Researcher: The target is the HTH-type transcriptional regulator LeuO from Pseudomonadota: MKSLQTLDLNLLKAFSVLMDERNVSKAAERLAITQPAMSGVLTRLRDSFDDPLFVQVQRGVVPTNQALELAPQVKKC

The starting antibody Fv, with VH and VL each numbered sequentially, is: VH: QITLKESGPTLVKPTQTLTLTCTVSGFSVSRKGVHWIRQPPGKALEWLGVIYSNDFKFYNAAFMSRLTITKDNSKNQVVLTMNNMDPVDTATYYCARNERGGRGFDYWGQGTLVTVSS VL: DIQMTQSPSSLSASVGDRVTITCKASQDIVLELAWYQQKPGKAPKLLIYDASTRATGVPDRFSGSGYGTDFTFTISSLQPEDIATYFCQQYYMIPQTFGQGTKLEIK

Predicted complex (target, then binder):
């Protein structure tokens, strides 16, 4: 289990925005960053939790079970 | 150390159902997705699907009508079932796990060749 | 589905040569692309992920680059043990898809 205390607050914000938007392009827009920057954020999140967290499908992204378990903990921060 | 191993029949007749088992050690199937991928002889790999914890799963639409992936957390096993096999389904079948962060497949089973023939 | 098209389909080169293989995606996959080596009768081996990052234990002569739809895999100095088929894979979107492969032979 990964500790939220070791994560950059910007990564936690990005995680929350992705949970809300369920769409990478819309999440990047809301965070005011480019898609390459968003890809880098996703990579760092995925490395931190050793999980894809969000899976891209035709209509957007779907959270993994680990992302769903993590979401309430991130809201407490 | 992380290992995956496919087991099941190597010869199946047309119309029969294929069942393959991926036995995993070094990580829990309740926490990590396990993918099924096949390779017809001399052809490109084809991704079949994935199962995550709590029965969260995705299938390739091309196989969705006859494909089922299930798991048994207590045995650390993932099971592939494919109905109505045809000679074109002859392939080496692999189970695999993603690299940390979900980036490609860094752990693969050795693969099992399944031949579909009368 | 995202189609992955490799060029060339086969390649013959000498030891010490620089070898370049390209992979083109039918739509933007940002940088979510991996490269694999596969020897006959063996499972694929991951060499590169995220377009340019070498997997653990992969020699420096293997490299990748690209973004969006056009990706390049390079062996800077071909070695005898590099005889294999090489292919790309996108993991940006389900279903994940693979290139048809490039068979590399040494002359």
């Amino acid at each position: 289990m990964k500790s939220l205390q070791t994560l950059d607050l910007n990564l936690l914000k990005a995680f929350s925005v992705l949970m809300d938007e369920r769409n990478v392009s819309k999440a990047a827009e809301r965070l005011a960053i480019t898609q390459p920057a968003m890809s880098g954020v996703l990579t760092r999140l995925r490395d931190s939790f050793d999980d894809p967290l969000f899976v891209q499908v035709q209509r957007g992204v779907v959270p993994t079970n680990q992302a769903l378990e993590l979401a309430p903990q991130v809201k407490k921060c | 150390q992380i290992t995956l191993k496919e087991s099941g029949p190597t010869l199946v007749k047309p119309t029969q159902t294929l069942t393959l088992t991926c036995t995993v050690s070094g990580f829990s199937v309740s926490r990590k997705g396990v993918h099924w991928i096949r390779q017809p002889p001399g052809k490109a790999l084809e991704w079949l699907g994935v199962i995550y914890s709590n029965d969260f799963k995705f299938y390739n639409a091309a196989f969705m009508s006859r494909l089922t992936i299930t798991k048994d957390n207590s045995k650390n096993q993932v099971v592939l079932t494919m109905n109505n096999m045809d000679p074109v389904d002859t392939a080496t079948y692999y189970c695999a796990r993603n690299e940390r962060g979900g980036r490609g497949f860094d752990y693969w089973g050795q693969g099992t060749l399944v031949t579909v023939s009368s | 589905d995202i189609q992955m098209t490799q060029s060339p389909s086969s390649l013959s080169a000498s030891v010490g040569d620089r070898v370049t293989i390209t992979c083109k995606a039918s739509q933007d996959i940002v940088l979510e692309l991996a490269w694999y080596q596969q020897k006959p009768g063996k499972a694929p081996k991951l060499l590169i992920y995220d377009a340019s990052t070498r997997a653990t234990g992969v020699p420096d002569r293997f490299s990748g680059s690209g973004y969006g739809t056009d990706f390049t895999f390079t062996i800077s100095s071909l070695q005898p043990e590099d005889i294999a088929t090489y292919f790309c894979q996108q993991y940006y979107m389900i279903p994940q898809t693979f290139g048809q492969g490039t068979k590399l032979e040494i002359k």

Modeller: All structures and outcomes here are computed rather than measured, and each shift in binding reflects how a structure prediction model rates that variant's interface.

Researcher: The first variant is VL p.Met93Tyr, in CDR-L3, where the methionine rests against target Gln56 and Val57. What happens?

Modeller: Predicted binding is much weaker than for the starting design. The variant cannot be placed reliably on the target, so its contacts are unknown. A rigid aromatic ring may fit poorly where a flexible methionine lies.

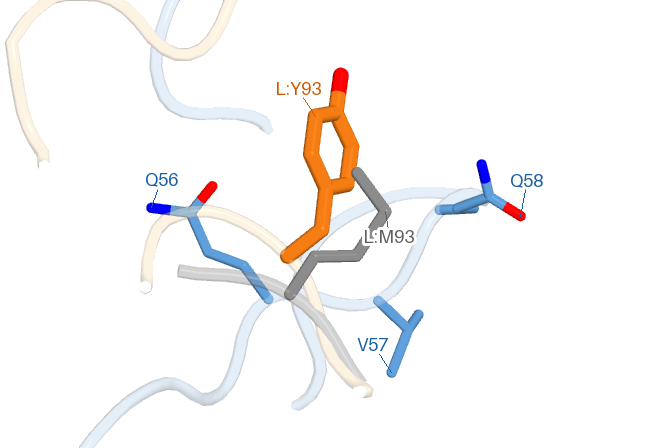
VL p.Met93Tyr beside target Gln56, Val57 and Gln58, with the old side chain in gray, the new one in orange and target residues in blue. Only one of the repeated predictions is pictured each time, with dashes for its possible hydrogen bonds; the text counts only contacts that most of the models share.

Researcher: What about VH p.Arg100Tyr? This CDR-H3 arginine lies against target Asp50.

Modeller: It comes out level in the prediction, so the starting design remains the current lead. The tyrosine touches target Arg46 as well as Asp50. VL Leu31 picks up target Pro36, while VH Phe56 loses target Pro63. A positive charge seems dispensable here.

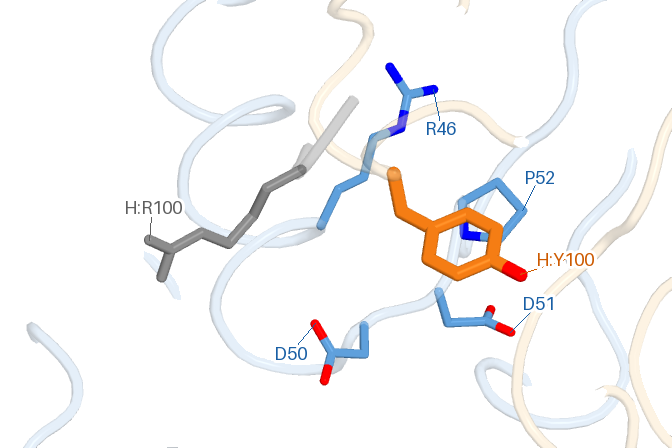
VH p.Arg100Tyr with target Arg46, Asp50, Asp51 and Pro52.

Researcher: Next is VL p.Glu32Tyr/p.Met93Asp. Glu32, in CDR-L1, forms a salt bridge with target Arg46, and Met93 contacts target Gln56 and Val57.

Modeller: The pair is predicted to be severely damaging, and no dependable pose emerges. Removing a charge partner for target Arg46 could be costly, as could putting a carboxylate beside the greasy target Val57. This variant cannot separate the two.

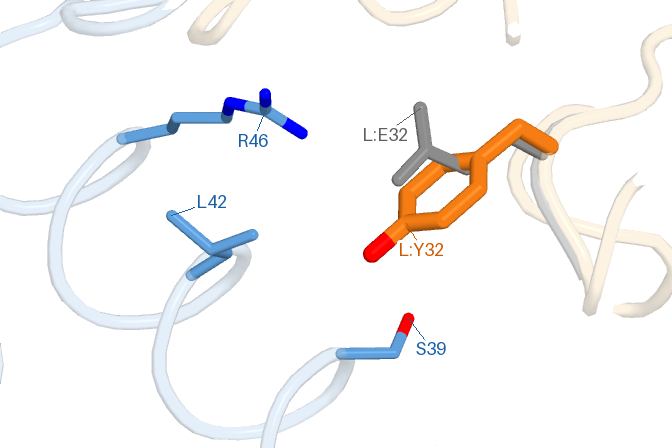
VL p.Glu32Tyr, overlaid on the earlier pose, with target Ser39, Leu42 and Arg46.

Researcher: How does VH p.Asn54Arg fare? The asparagine sits in CDR-H2, against target Asn65.

Modeller: It comes out far ahead in the prediction and becomes the current lead. VH Arg54 makes a backbone hydrogen bond to target Asn65, lies along Asn65, Gln66 and Glu69, and forms a salt bridge with Glu69. Its length and charge probably let it reach an acidic spot on this helix that asparagine cannot. Elsewhere, VH Ser53 gains a hydrogen bond to target Asp51, VL Val30 meets target Pro36, and the salt bridge to target Asp47 passes from VH Arg103 to VH Arg100.

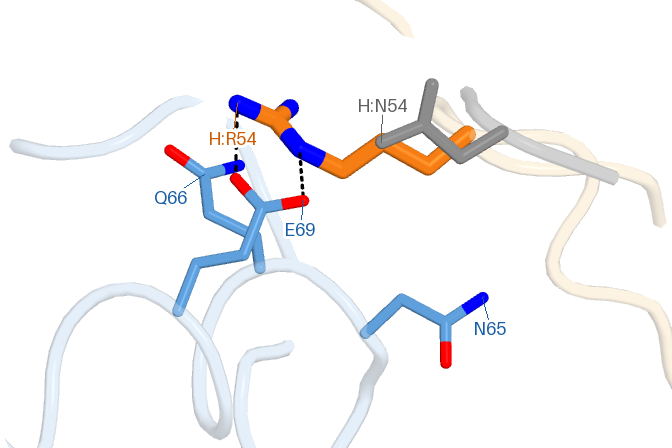
VH p.Asn54Arg with target Asn65, Gln66 and Glu69.

Researcher: And VH p.Phe58Asp? That CDR-H2 ring sits on target Val55, Val57 and Val62.

Modeller: This change is expected to reduce affinity sharply. There is no trustworthy pose to inspect, but the three valines form a hydrophobic patch on the target's strands. Aspartate would probably cover little of it and shed water without finding a charge partner.

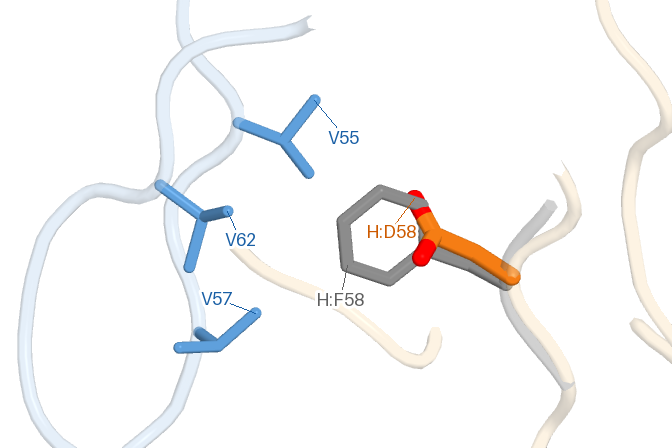
VH p.Phe58Asp, overlaid on the earlier pose, with target Val55, Val57 and Val62.

Researcher: Now take VH p.Gly101Leu/VL p.Tyr92Met. The CDR-H3 glycine only grazes target Thr43, Arg46 and Asp47, and the CDR-L3 tyrosine leans on target Gln56.

Modeller: That variant falls far behind in the prediction. The leucine reaches target Arg46, Asp51 and Pro52, but the methionine hardly meets Gln56. VH Arg100 loses its packing against target Asp47, VH Arg103 leaves target Thr43, and VL Glu32 loses a hydrogen bond to target Ser39. Added bulk may displace CDR-H3, or the missing ring may matter more. Either way, new contacts at one position do not ensure a better interface.

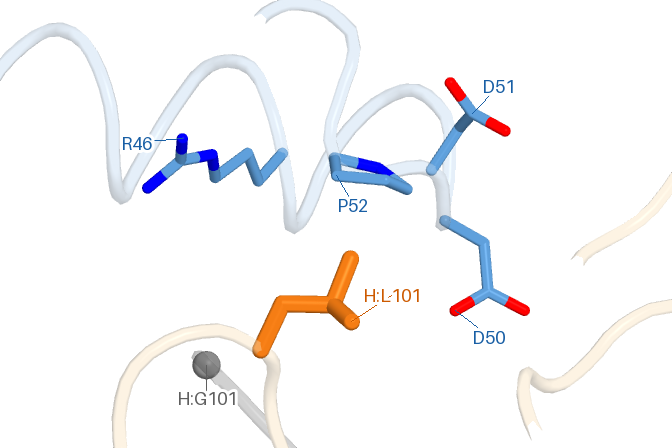
VH p.Gly101Leu with target Arg46, Asp50, Asp51 and Pro52.

Researcher: What about VH p.Arg31Tyr/p.Arg54Lys? In the current lead, Arg31 of CDR-H1 pairs with target Asp50, while Arg54 engages target Asn65, Gln66 and Glu69.

Modeller: Predicted binding is far weaker, and the pose is too uncertain to read. Tyrosine cannot keep the salt bridge to target Asp50. Lysine preserves a charge but lacks arginine's reach and broad hydrogen-bonding group. Either change, or both, could be responsible.

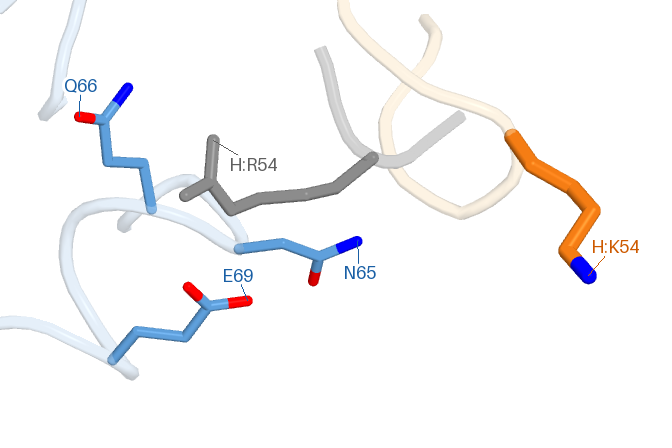
VH p.Arg54Lys, overlaid on the earlier pose, with target Asn65, Gln66 and Glu69.

Researcher: Next comes VH p.Arg100Met/VL p.Val30Tyr. The arginine has a salt bridge with target Asp47, and the CDR-L1 valine touches target Gln35 and Pro36.

Modeller: Together they are expected to reduce affinity greatly. The methionine lies against target Asp47 and Asp50, and VH Arg103 takes over the salt bridge. The tyrosine hydrogen-bonds to target Gln35 but leaves Pro36. VL Tyr92 gains a hydrogen bond to target Gln56, while VL Glu32 loses its bond to target Ser39. These trades do not readily explain so large a drop.

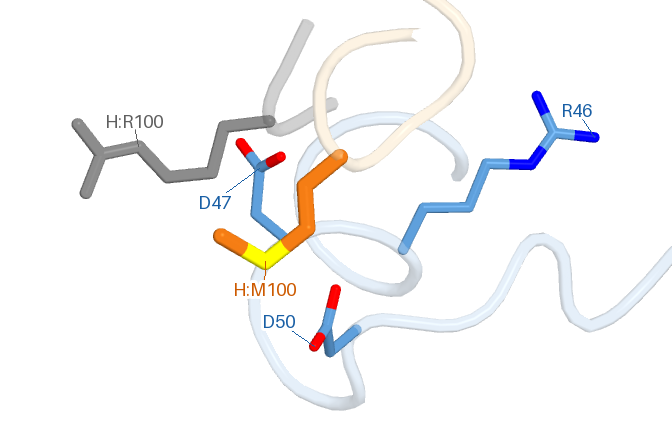
VH p.Arg100Met with target Arg46, Asp47 and Asp50.

Researcher: What does VH p.Phe56Asp do? This CDR-H2 phenylalanine contacts target Thr64 and Asn65.

Modeller: It is predicted to be advantageous, and joins VH Arg54 in the current lead. Aspartate keeps both contacts and adds a hydrogen bond to the backbone of target Asn65. This polar stretch plausibly suits a small hydrogen-bonding side chain, unlike the valine patch beneath VH Phe58.

CDR-H3 also adjusts: VH Arg100 bonds to the backbone of target Asp47 and touches Asp50, and the VH Gly101 backbone bonds to target Asp50. In exchange, VH Ser53, Phe58 and Arg103 lose contacts with target Asp51, Val57 and Thr43, respectively.

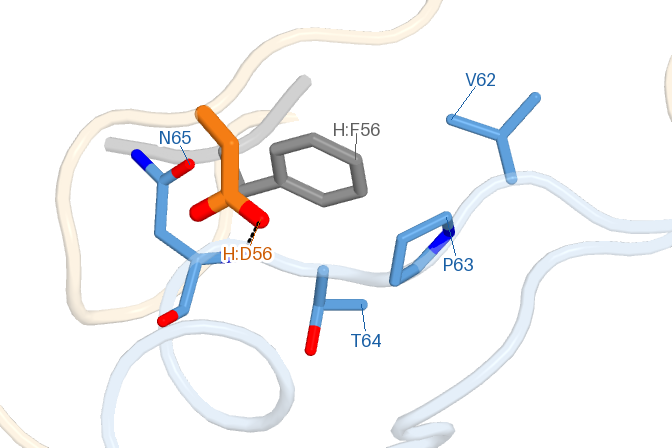
VH p.Phe56Asp with target Val62, Pro63, Thr64 and Asn65.

Researcher: How about VH p.Arg54Thr? The arginine now hydrogen-bonds to target Gln66, alongside its contacts with Asn65 and Glu69.

Modeller: The variant comes out behind in the prediction. Threonine keeps the backbone hydrogen bond and packing with target Asn65 but reaches neither Gln66 nor Glu69, and VH Lys32 loses its packing against target Asp50. This supports the idea that arginine's long, charged side chain is what helps.

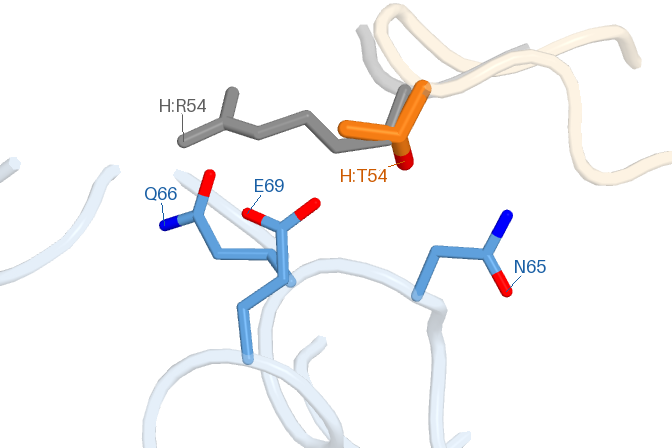
VH p.Arg54Thr with target Asn65, Gln66 and Glu69.

Researcher: Consider VH p.Lys32Asn/p.Tyr52Trp. The CDR-H1 lysine forms a salt bridge with target Asp50, and the CDR-H2 tyrosine rests on target Pro52.

Modeller: Predicted binding is weaker. Asparagine only brushes target Asp50, tryptophan still covers Pro52, and VH Arg54 loses its hydrogen bond to target Gln66. The lost salt bridge is a plausible cause, although the larger ring cannot be ruled out.

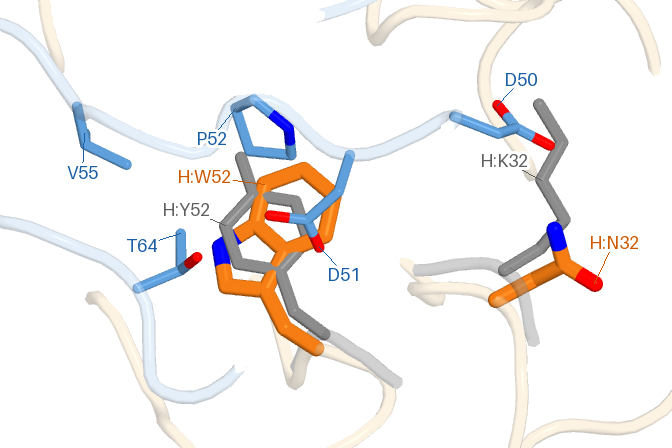
VH p.Lys32Asn/p.Tyr52Trp with target Asp50, Asp51, Pro52, Val55 and Thr64.

Researcher: And VH p.Glu99Ala/VL p.Leu31Tyr? The CDR-H3 glutamate scarcely reaches target Asp50, and the CDR-L1 leucine has no consistent target contact.

Modeller: This pair is expected to enhance affinity, and both changes enter the current lead. The tyrosine hydrogen-bonds to target Thr43 and the backbone of Ser39. The alanine stays marginal to target Asp50, and VH Lys32 loses its packing there while keeping the salt bridge. Tyrosine may anchor VL to the helix, and removing glutamate may ease repulsion near target Asp50, but neither change is tested alone.

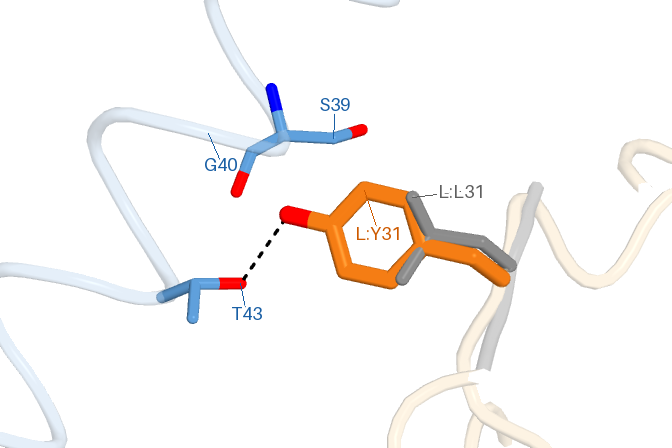
VL p.Leu31Tyr with target Ser39, Gly40 and Thr43.

Researcher: Next is VH p.Asp56His/p.Arg100Lys. The aspartate contacts target Thr64 and Asn65. The arginine forms salt bridges with target Asp47 and Asp50 and bonds to the Asp47 backbone.

Modeller: The combination is predicted to be damaging. Histidine keeps the aspartate's contacts and adds a hydrogen bond to target Asn65, whereas lysine merely rests against target Asp47. That points toward the lysine, though histidine could carry a cost that the contacts do not show.

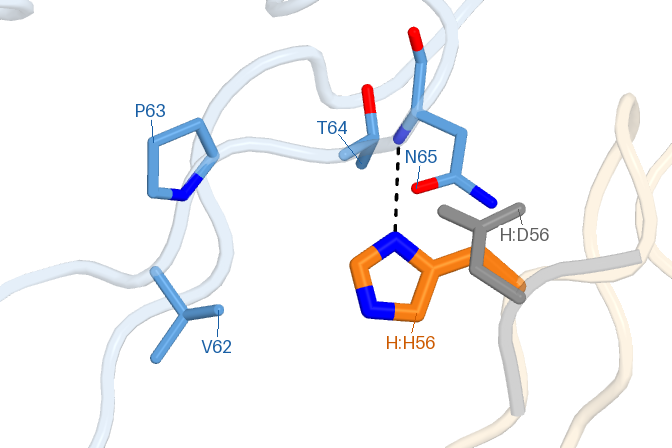
VH p.Asp56His with target Val62, Pro63, Thr64 and Asn65.

Researcher: What if that arginine, paired with target Asp47 and Asp50, changes alone, as VH p.Arg100His?

Modeller: Predicted binding is essentially unchanged, and the current lead keeps arginine. Histidine touches both target aspartates, retains the bond to the Asp47 backbone and hydrogen-bonds to Asp50. VH Lys32 also regains its packing on target Asp50. Such contacts can apparently stand in for the salt bridges.

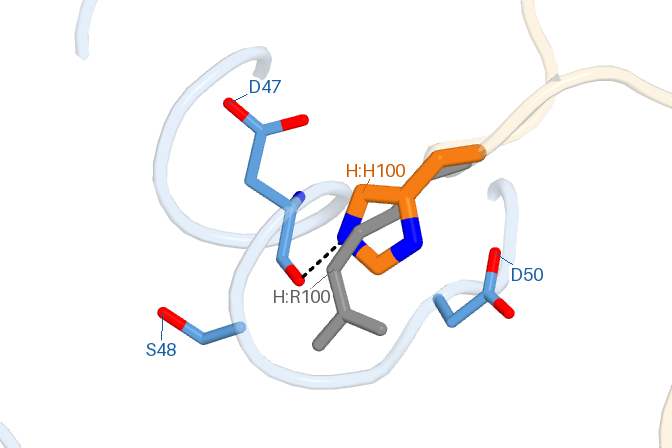
VH p.Arg100His with target Asp47, Ser48 and Asp50.

Researcher: How does VH p.Tyr52Leu do, replacing the ring that lies on target Pro52?

Modeller: It is predicted to be tolerated, with no clear gain, so tyrosine stays. Leucine contacts target Pro52 and Thr64, VH Asp56 gives up Thr64, and VH Lys32 settles against target Asp50. Nonpolar cover for the proline seems sufficient, aromatic or not.

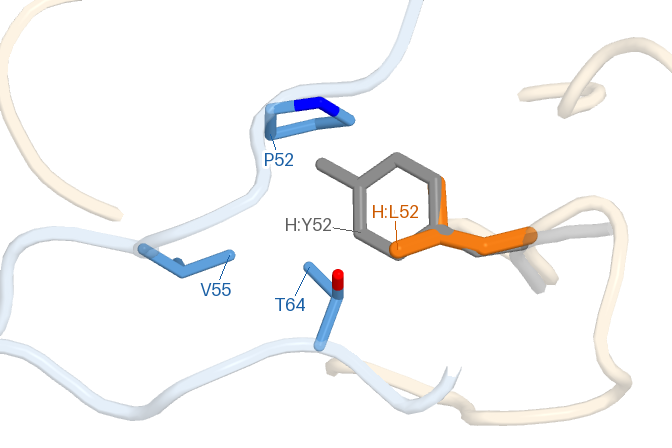
VH p.Tyr52Leu with target Pro52, Val55 and Thr64.

Researcher: What about VH p.Asp56Ser? The aspartate touches target Thr64 and Asn65 and bonds to the Asn65 backbone.

Modeller: The two come out about even in the prediction, and aspartate is retained. Serine loses the packing against target Asn65 but keeps the Thr64 contact and the backbone hydrogen bond. That bond probably matters more than the negative charge.

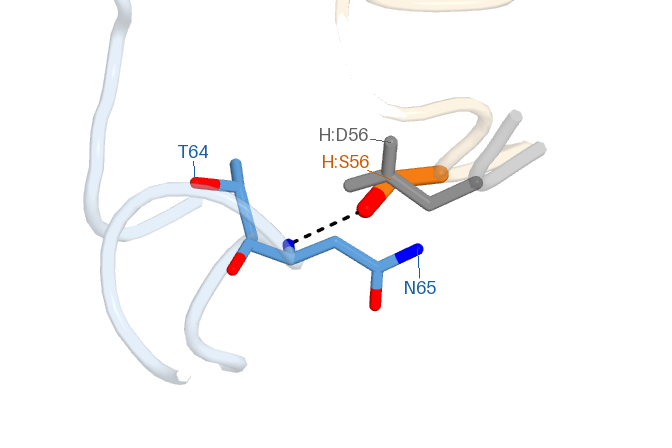
VH p.Asp56Ser with target Thr64 and Asn65.

Researcher: And VH p.Asp56Ser/p.Asn98Asp? Asp56 has those same contacts, while Asn98 in CDR-H3 makes no lasting contact with the target.

Modeller: Expected affinity is about the same, so the current lead stands. Serine behaves as before, and the new aspartate does not engage the target. VH Lys32 gains packing on target Asp50, while VH Arg54 loses its hydrogen bond to target Gln66 and its packing on Glu69. Its salt bridge persists, which may be enough.

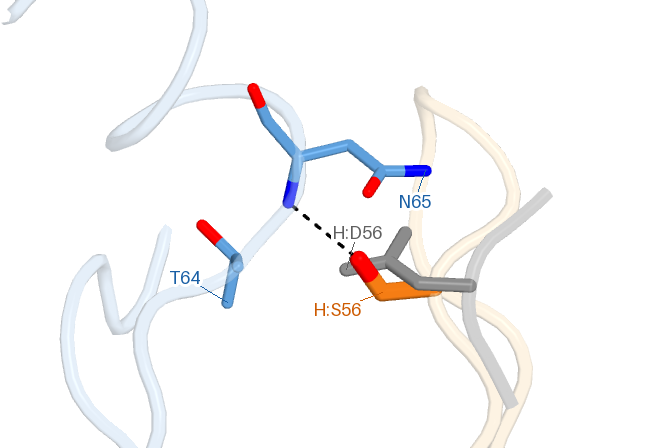
VH p.Asp56Ser, from the paired variant, with target Thr64 and Asn65.

Researcher: Which design ranks best overall?

Modeller: The one carrying VH p.Asn54Arg/p.Phe56Asp/p.Glu99Ala and VL p.Leu31Tyr. Its predicted binding is far stronger than the starting design's, and its interface is modelled with confidence. Its sequence is: VH: QITLKESGPTLVKPTQTLTLTCTVSGFSVSRKGVHWIRQPPGKALEWLGVIYSRDDKFYNAAFMSRLTITKDNSKNQVVLTMNNMDPVDTATYYCARNARGGRGFDYWGQGTLVTVSS VL: DIQMTQSPSSLSASVGDRVTITCKASQDIVYELAWYQQKPGKAPKLLIYDASTRATGVPDRFSGSGYGTDFTFTISSLQPEDIATYFCQQYYMIPQTFGQGTKLEIK

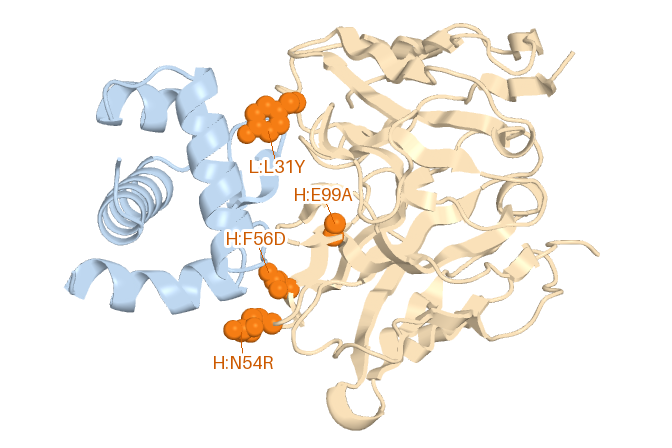
The whole final complex, with the target in pale blue, the binder in pale orange and side chains that differ from the start as orange spheres.

Researcher: So what does this target want from a binder?

Modeller: The predictions favor a CDR-H2 matched to neighboring surfaces of different character. That means arginine at VH 54 to reach target Glu69, a small hydrogen-bonding residue such as aspartate or serine at VH 56 for the backbone of target Asn65, and a hydrophobic ring at VH 58 over the target's valines. Tyrosine or leucine at VH 52 covers target Pro52.

Around target Asp47 and Asp50, they favor basic or hydrogen-bonding partners: VH Lys32, VH Arg103, and arginine or histidine at VH 100. Alanine at VH 99 and tyrosine at VL 31 are favored as a pair. The best design also keeps VL Glu32 opposite target Arg46, and VL Tyr92, Met93 and Ile94 along the target strand from Val55 to Val57.

The clearest things to avoid are aspartate at VH 58, tyrosine at VL 93 and a short side chain at VH 54. Adding bulk at VH 101 or removing the charges at VH 31, VH 32 or VL 32 also looks risky in the predictions, though that evidence comes only from paired changes.